# A nanobody against a Chloroflexota HEAT repeat protein

The nanobody covers a mostly helical surface on a HEAT repeat domain-containing protein from a Chloroflexota bacterium. Acidic side chains lie at one end, next to exposed aromatic residues and a patch of leucines. All structures and outcomes here come from prediction, with nothing measured experimentally.

Target sequence, possibly one domain of the protein: MNSLIHAGMNIVLSQYEPENSDVEHRFIELLTFSSFDEIVELLDWIDARYWTEFPIWARNLIYRLTCLLEPQNIAIRDRAAMGLRSFGPDWDDEADRLETEAGRLRMNSKEIRYAH

Starting nanobody: QVQLQESGGGLVQAGGSLRLSCAASGRIDEDYVMGWFRQAPGKEREFVAAISWSGSSTNYADSVKGRFTISRDNAKNTVYLQMNSLKPEDTAVYYCAAFNLRDRDGLQLYWGQGTQVTVSS

Predicted complex (target, then binder):
């Protein structure tokens, strides 16, 4: 089990404690310095086992970091938008932003294909 | 609250080196990550490198690994990007960025104004 997934498990467990900012800080630091592939592995683990139990703020941070690390990745933006919409209207503004970004990237990709 | 000012950009021949600096003003402490992004004309802004407060954790884009080195001097509130073996595709505006690890409301990045790096053949 990679250390990022272990830190993610600790985030799930810490939500039953009144405060544990050190667990959250450790997770965010480790996440920030993980590779895109490691972060996607974490996201796959969350989606398979902890869809509703994983804190939404941390899930959103994962989405934002993957988008920051891969600014041209359409699939990760579609995944993030769909995930956020599943948690109700409070996340619709962020999902809208991601869908707009994905749409812009699709248009740029089509323009490249027709350059010849 | 945080202001970032890049310096050290310019014109350099391919194969050459440049060192970028980013001076931070405001409250920067162990909760902050500092890094570099770049944007070439007509392209998306892309990640280049990031460094933790202690310097013990770094991350690099695959395109710059082995050529660029990020470092920091906490006494001067300054982060550096040493760019070696420069290529024409490294031509871009380079932006310094900072964010607070305890910001749970989302990733709030502070940005510098950017410094131009141009690599000629």
């Amino acid at each position: 089990m990679n250390s990022l997934i272990h830190a993610g498990m600790n985030i799930v467990l810490s939500q039953y404690e009144p405060e544990n900012s050190d667990v959250e800080h450790r997770f965010i630091e480790l996440l920030t310095f993980s590779s895109f592939d490691e972060i996607v592995e974490l996201l796959d683990w969350i989606d398979a086992r902890y869809w509703t139990e994983f804190p939404i703020w941390a899930r959103n941070l994962i989405y934002r970091l993957t988008c920051l690390l891969e600014p041209q990745n359409i699939a990760i933006r579609d995944r993030a938008a769909m995930g956020l919409r599943s948690f109700g209207p409070d996340w619709d503004d962020e999902a809208d932003r991601l869908e707009t970004e994905a749409g812009r990237l699709r248009m740029n990709s089509k323009e490249i294909r027709y350059a010849h | 609250q945080v202001q970032l000012q890049e310096s050290g950009g310019g014109l350099v021949q391919a194969g050459g080196s440049l060192r970028l600096s980013c001076a931070a003003s405001g409250r920067i402490d162990e909760d902050y990550v500092m890094g570099w992004f770049r944007q070439a004309p007509g392209k998306e802004r892309e990640f280049v490198a990031a460094i933790s407060w202690s310097g013990s954790s770094t991350n690099y884009a695959d395109s710059v690994k082995g050529r660029f080195t990020i470092s920091r001097d906490n006494a001067k509130n300054t982060v550096y990007l040493q760019m070696n073996s420069l290529k024409p595709e490294d031509t871009a505006v380079y932006y310094c960025a900072a964010f607070n690890l305890r910001d749970r409301d989302g990733l709030q990045l502070y940005w510098g104004q950017g410094t131009q790096v141009t690599v000629s053949s």

Residues are numbered sequentially along each chain, without an antibody numbering scheme. Each round makes substitutions in the parent, the best design so far, which is replaced only when a variant improves on it.

## 1. Positions 99 and 105

The binder's CDR3 takes leucine in place of Phe99, which rests against target Thr32, and tyrosine in place of Asp105, which grazes target Arg64. On this prediction, the pair would weaken binding. The variant has no reliable placement on the target, so contacts cannot explain the result.

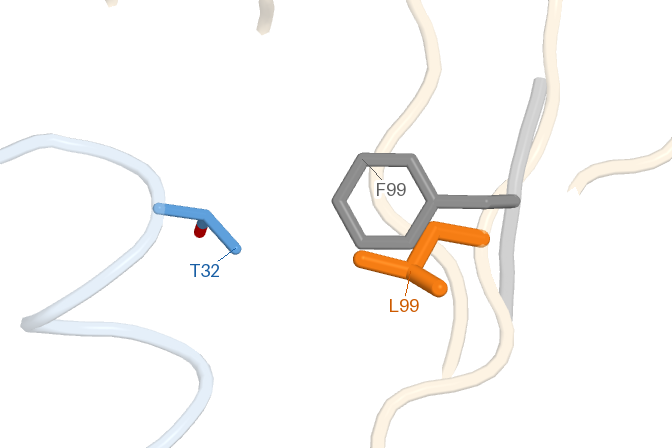
Leucine in place of Phe99 near target Thr32, with the old side chain gray, the new one orange and the target blue. Throughout, dashed lines are the polar contacts of just the one model drawn; the text counts only contacts that most of the models share.

## 2. Positions 105 and 108

Tyrosine in place of Asp105, beside target Arg64, now comes with phenylalanine in place of Gln108, a CDR3 residue without a lasting contact. The predicted interface is likely about as good as that of the parent, which stays.

Tyr105 lies against target Trp57 and hydrogen bonds to Arg64 through the backbone, while Phe108 finds no steady partner. Framework Phe47 gains a backbone hydrogen bond with target Leu68, but framework Glu44 leaves target Gln72 and Leu105. Gains and losses may cancel.

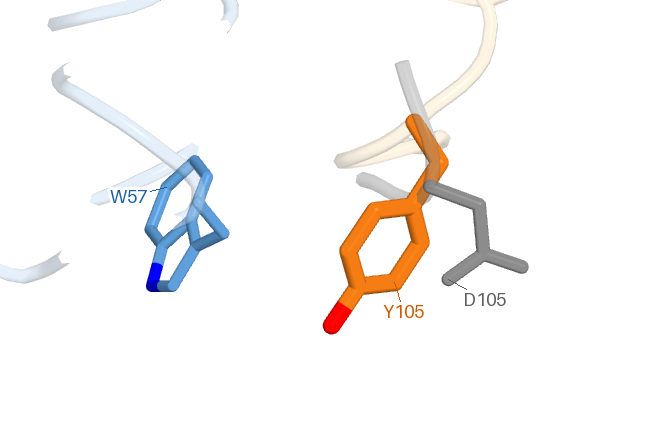
Tyrosine in place of Asp105, with target Trp57.

## 3. Positions 59 and 107

Serine goes in place of CDR2 Asn59, which hydrogen bonds to the backbone of target Ser34, and lysine in place of CDR3 Leu107, which sits against target Leu61, Arg64 and Leu65. Predicted affinity falls sharply, and no dependable pose emerges. A positive charge among leucines and beside an arginine is plausibly costly, though the shorter serine may also miss the hydrogen bond.

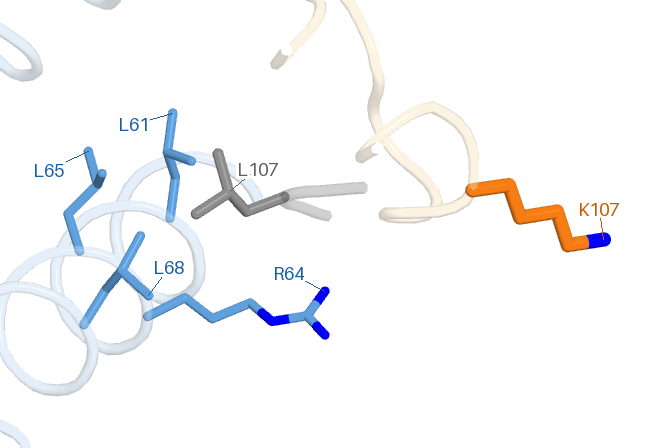
Lysine in place of Leu107, overlaid on the parent's pose with target Leu61, Arg64, Leu65 and Leu68.

## 4. Positions 31 and 58

The substitutions are asparagine in place of CDR1 Asp31 and alanine in place of CDR2 Thr58. The old residues only brush target His25 and Phe33, respectively. Together, the changes are expected to weaken binding. The variant's position is uncertain, and such light contacts offer no clear explanation.

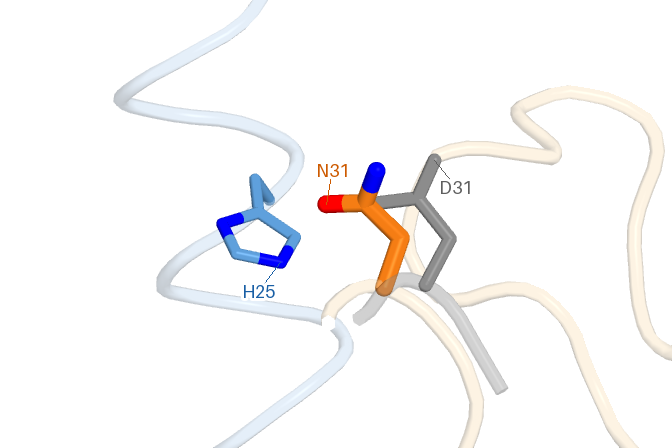
Asparagine in place of Asp31, with target His25.

## 5. Positions 52 and 101

Arginine goes in place of both CDR2 Ser52, which touches target Phe33, and CDR3 Leu101, which nestles against target His25, Ile28 and Glu29. The modelled interface is likely much poorer than the parent's, with no trustworthy pose. Although Glu29 offers an opposite charge, a long arginine may be hard to accommodate at either site.

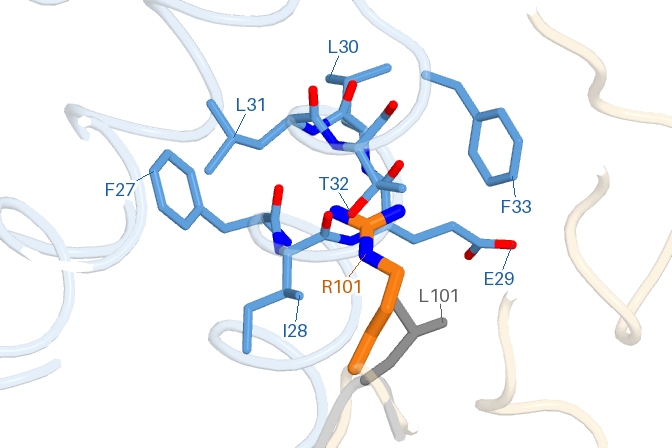
Arginine in place of Leu101, overlaid on the parent's pose along target residues Phe27 to Phe33.

## 6. Positions 102 and 104

CDR3 receives tyrosine in place of Arg102 and asparagine in place of Arg104. The first arginine forms a salt bridge with target Asp22 and leans on His25; the second pairs with target Glu24 and leans on Trp57. Computed affinity decreases, and the binding geometry is unresolved. Neutral residues cannot form either salt bridge, which is the likely cost.

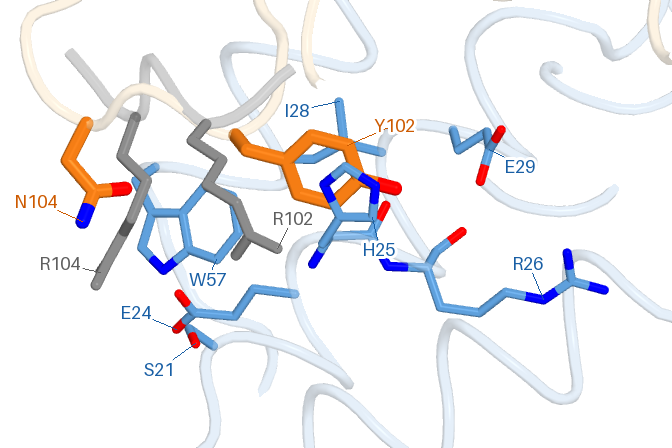
Tyrosine in place of Arg102 and asparagine in place of Arg104, overlaid on the parent's pose near target Glu24, His25 and Trp57.

## 7. Positions 56 and 108

This round puts aspartate in place of CDR2 Ser56 and phenylalanine in place of CDR3 Gln108. Neither old residue touches the target consistently. On this prediction, binding would be stronger, and the variant becomes the parent.

Asp56 has no steady contact, and Phe108 just reaches target Leu68. Binder Asn59 gains a hydrogen bond to the backbone of target Thr32, while Val33, Glu44 and Leu107 lose contact with target Thr32, Gln72 and Arg64, respectively. A ring suits the leucine patch, but Phe108 was also part of the neutral pair in round 2, and the contacts do not clearly explain the gain.

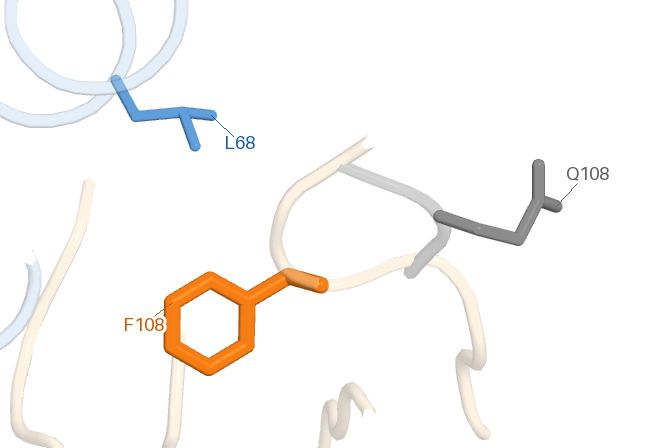
Phenylalanine in place of Gln108 near target Leu68, with the old binder overlaid on the new pose.

## 8. Positions 57 and 109

Tyrosine goes in place of CDR2 Ser57, which touches target Phe33, and glutamine in place of CDR3 Leu109, which has no steady contact in this parent. The predicted interface is likely better, and both substitutions carry forward.

Tyr57 lies against target Phe33 and Glu29 and hydrogen bonds to Arg26. Binder Leu107 regains target Arg64, while Gln109 remains unengaged. The tyrosine's larger surface and polar tip plausibly help, though it is not tested alone.

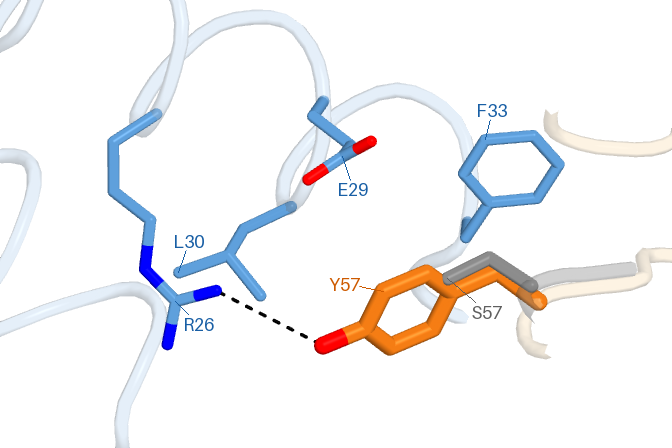
Tyrosine in place of Ser57, with target Arg26, Glu29, Leu30 and Phe33.

## 9. Positions 104 and 105

The binder takes lysine in place of Arg104, partner of target Glu24 and Trp57, and serine in place of Asp105, which skims target Arg64. Predicted affinity drops relative to the parent.

Lys104 keeps both partners, including the salt bridge, and Ser105 still skims Arg64. Elsewhere, binder Arg102 loses a hydrogen bond to target Ser21, and Phe99 and Glu44 part from target Thr32 and Leu105, respectively. The pair may shift the loop even though the salt bridge survives.

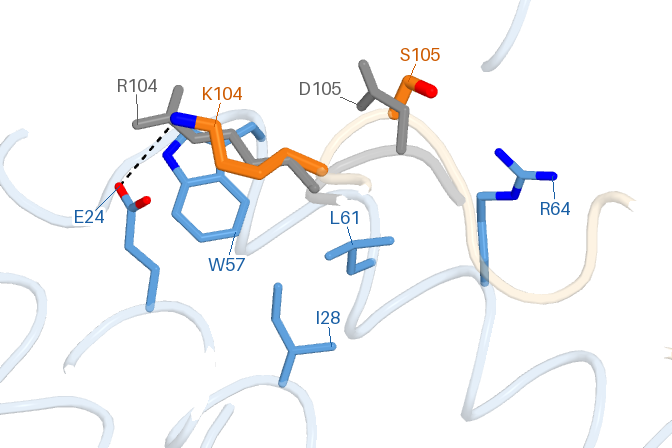
Lysine in place of Arg104 and serine in place of Asp105, with target Glu24, Trp57 and Arg64.

## 10. Positions 102 and 104

Serine goes in place of binder Arg102, which now engages target Ser21 as well as Asp22 and His25. Asparagine goes in place of binder Arg104, which meets target Glu24 and Trp57. The prediction is for much weaker binding.

Ser102 has no lasting contact, and Asn104 retains only Trp57. Both salt bridges and the hydrogen bonds to Ser21 disappear, supporting the idea that this acidic end needs long, positive side chains.

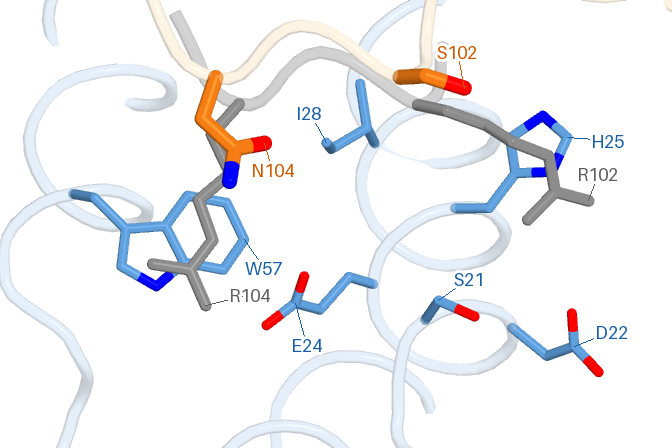
Serine in place of Arg102 and asparagine in place of Arg104, with target Ser21, Asp22, Glu24 and Trp57.

## 11. Positions 99 and 105

The current parent receives leucine in place of Phe99, now against target Ile28 and Thr32, and tyrosine in place of Asp105, still grazing target Arg64. The modelled interface is likely better than the parent's, and both substitutions are kept.

Leu99 touches Ile28 and Thr32 only lightly, while Tyr105 rests on target Trp57 and makes a backbone hydrogen bond to Arg64. Binder Glu30 adds a backbone hydrogen bond to target His25, although Glu44, Tyr57 and Asn59 lose target Leu105, Glu29 and Ser34, respectively. Aromatic packing may contribute, but this same pair fared worse in round 1, so its benefit appears to depend on the substitutions adopted since.

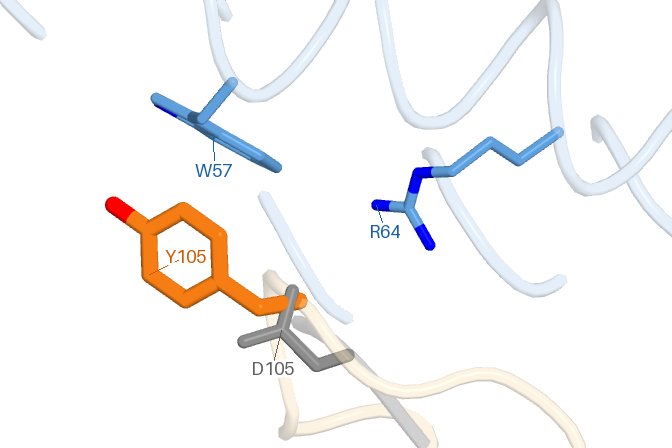
Tyrosine in place of Asp105, with target Trp57 and Arg64.

## 12. Positions 101 and 108

CDR3 takes tyrosine in place of Leu101, which contacts target His25, Ile28 and Glu29, and tryptophan in place of Phe108, which now sits on target Leu68. Expected affinity decreases greatly, and the variant cannot be placed with confidence. Either larger ring could crowd the interface. At position 101, that would fit the result with arginine in round 5.

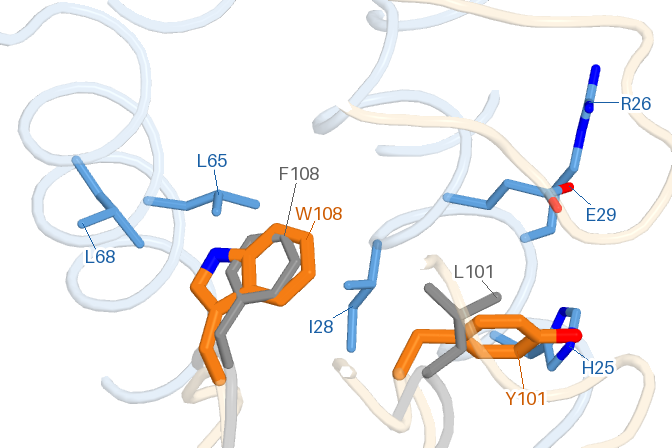
Tyrosine in place of Leu101 and tryptophan in place of Phe108, overlaid on the parent's pose with target His25, Ile28, Glu29 and Leu68.

## 13. Positions 33 and 104

Isoleucine goes in place of CDR1 Val33, which touches target Phe33, and tyrosine in place of binder Arg104, partner of target Glu24 and Trp57. On this prediction, binding would be far weaker.

Ile33 adds target Glu29 and Thr32, but Tyr104 trades both of the arginine's partners for Ile28. Binder Glu30, Ala50 and Arg102 also lose contacts with target His25, Phe33 and the Ser21 backbone, respectively. The missing salt bridge is a likely cause, though isoleucine may contribute.

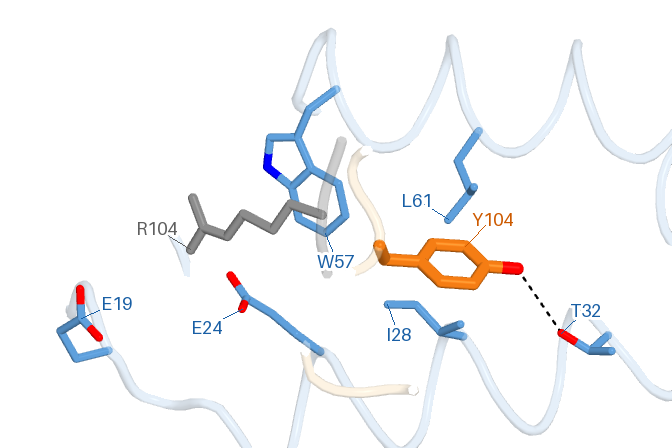
Tyrosine in place of Arg104, with target Glu24, Ile28 and Trp57.

## 14. Positions 59 and 101

The binder takes tyrosine in place of Asn59, which touches target Phe33 and hydrogen bonds to the Thr32 backbone, and threonine in place of Leu101, set against target His25, Ile28 and Glu29. The predicted interface is likely poorer than the parent's.

Tyr59 keeps Phe33 but bonds to target Glu70 instead. Thr101 hydrogen bonds to His25 and still touches Ile28 and Glu29, while binder Glu30 loses its bond to His25. The new polar contacts may not repay the lost bonds and leucine's nonpolar surface.

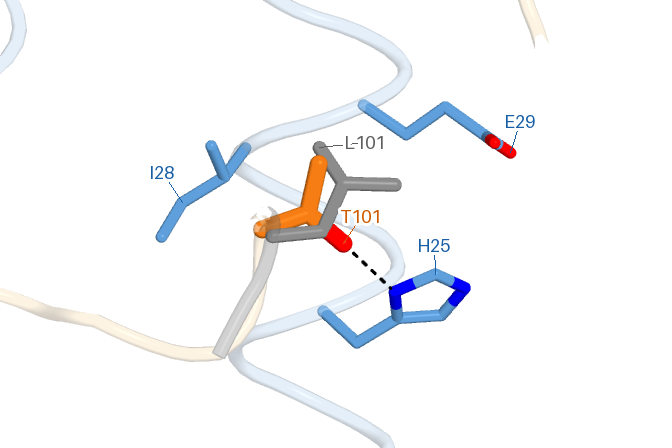
Threonine in place of Leu101, with target His25, Ile28 and Glu29.

## 15. Positions 99 and 104

Glutamate goes in place of binder Leu99, which brushes target Ile28 and Thr32, and tyrosine in place of binder Arg104, paired with target Glu24 beside Trp57. Computed affinity falls steeply.

Glu99 hydrogen bonds to Thr32, and Tyr104 contacts Glu24, Ile28 and Trp57 without a salt bridge. Binder Glu44, Leu107 and Phe108 gain packing, but Glu30, Asn59 and Arg102 lose hydrogen bonds. As in round 13, packing seems a poor replacement for the charge pair, and adding an acid near an acidic helix may compound the loss.

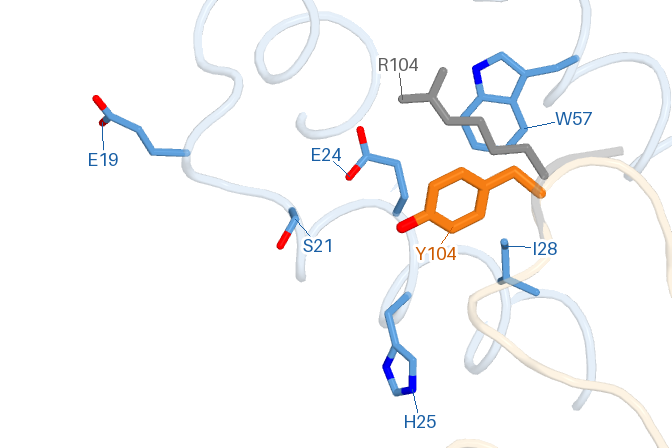
Tyrosine in place of Arg104, with target Glu24, His25, Ile28 and Trp57.

## 16. Positions 52 and 107

Threonine goes in place of binder Ser52, beside target Phe33, and proline in place of binder Leu107, which covers target Arg64, Leu65 and Leu68. The pair is predicted to weaken binding.

Both new residues keep the old contacts, Pro107 adds target Leu61, and binder Phe108 reaches target Leu65. Contacts therefore do not explain the decline. Proline may constrain CDR3 unfavorably, or threonine may fit less well.

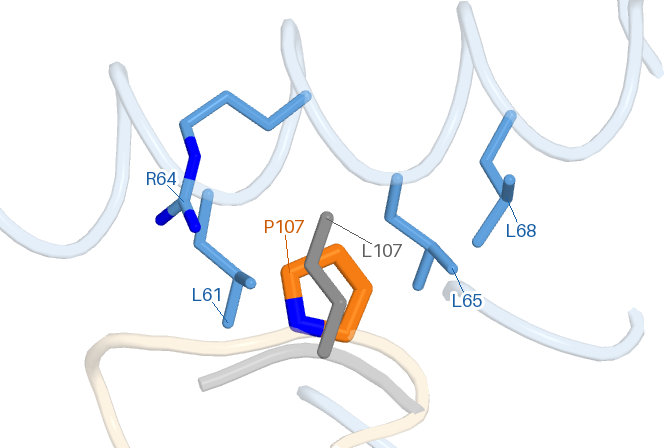
Proline in place of Leu107, with target Leu61, Arg64, Leu65 and Leu68.

## What this target wants from a binder

The best design comes from round 11 and carries Asp56, Tyr57, Leu99, Tyr105, Phe108 and Gln109. It has a confidently modelled interface and is predicted to bind far better than the starting nanobody.

Final sequence: QVQLQESGGGLVQAGGSLRLSCAASGRIDEDYVMGWFRQAPGKEREFVAAISWSGDYTNYADSVKGRFTISRDNAKNTVYLQMNSLKPEDTAVYYCAALNLRDRYGLFQYWGQGTQVTVSS

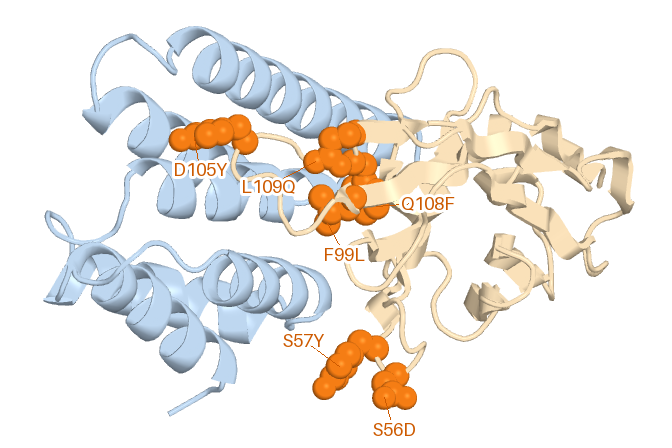
The final complex, with the target pale blue, the binder pale orange and side chains that differ from the start as orange spheres.

At the acidic end, the predictions favor arginines at binder positions 102 and 104, paired with target Asp22 and Glu24. Every variant replacing either fares worse, including the one with lysine. They favor leucine at 101 against target His25, Ile28 and Glu29, and leucine at 107 on the leucine patch, where Phe108 and framework Phe37 and Phe47 add nonpolar cover.

Around target Phe33, the preferred arrangement combines small binder residues at 33, 50 and 52 with Tyr57 and with Asn59, which hydrogen bonds to the target backbone. Tyr105 suits target Trp57, although its pairing with Leu99 helps only in the later parent.

The predictions discourage neutralizing the arginines, putting bulky or polar residues at 101, and placing lysine or proline at 107. Since every substitution is tested in a pair, these preferences are inferences, and extra contacts alone do not ensure stronger predicted binding.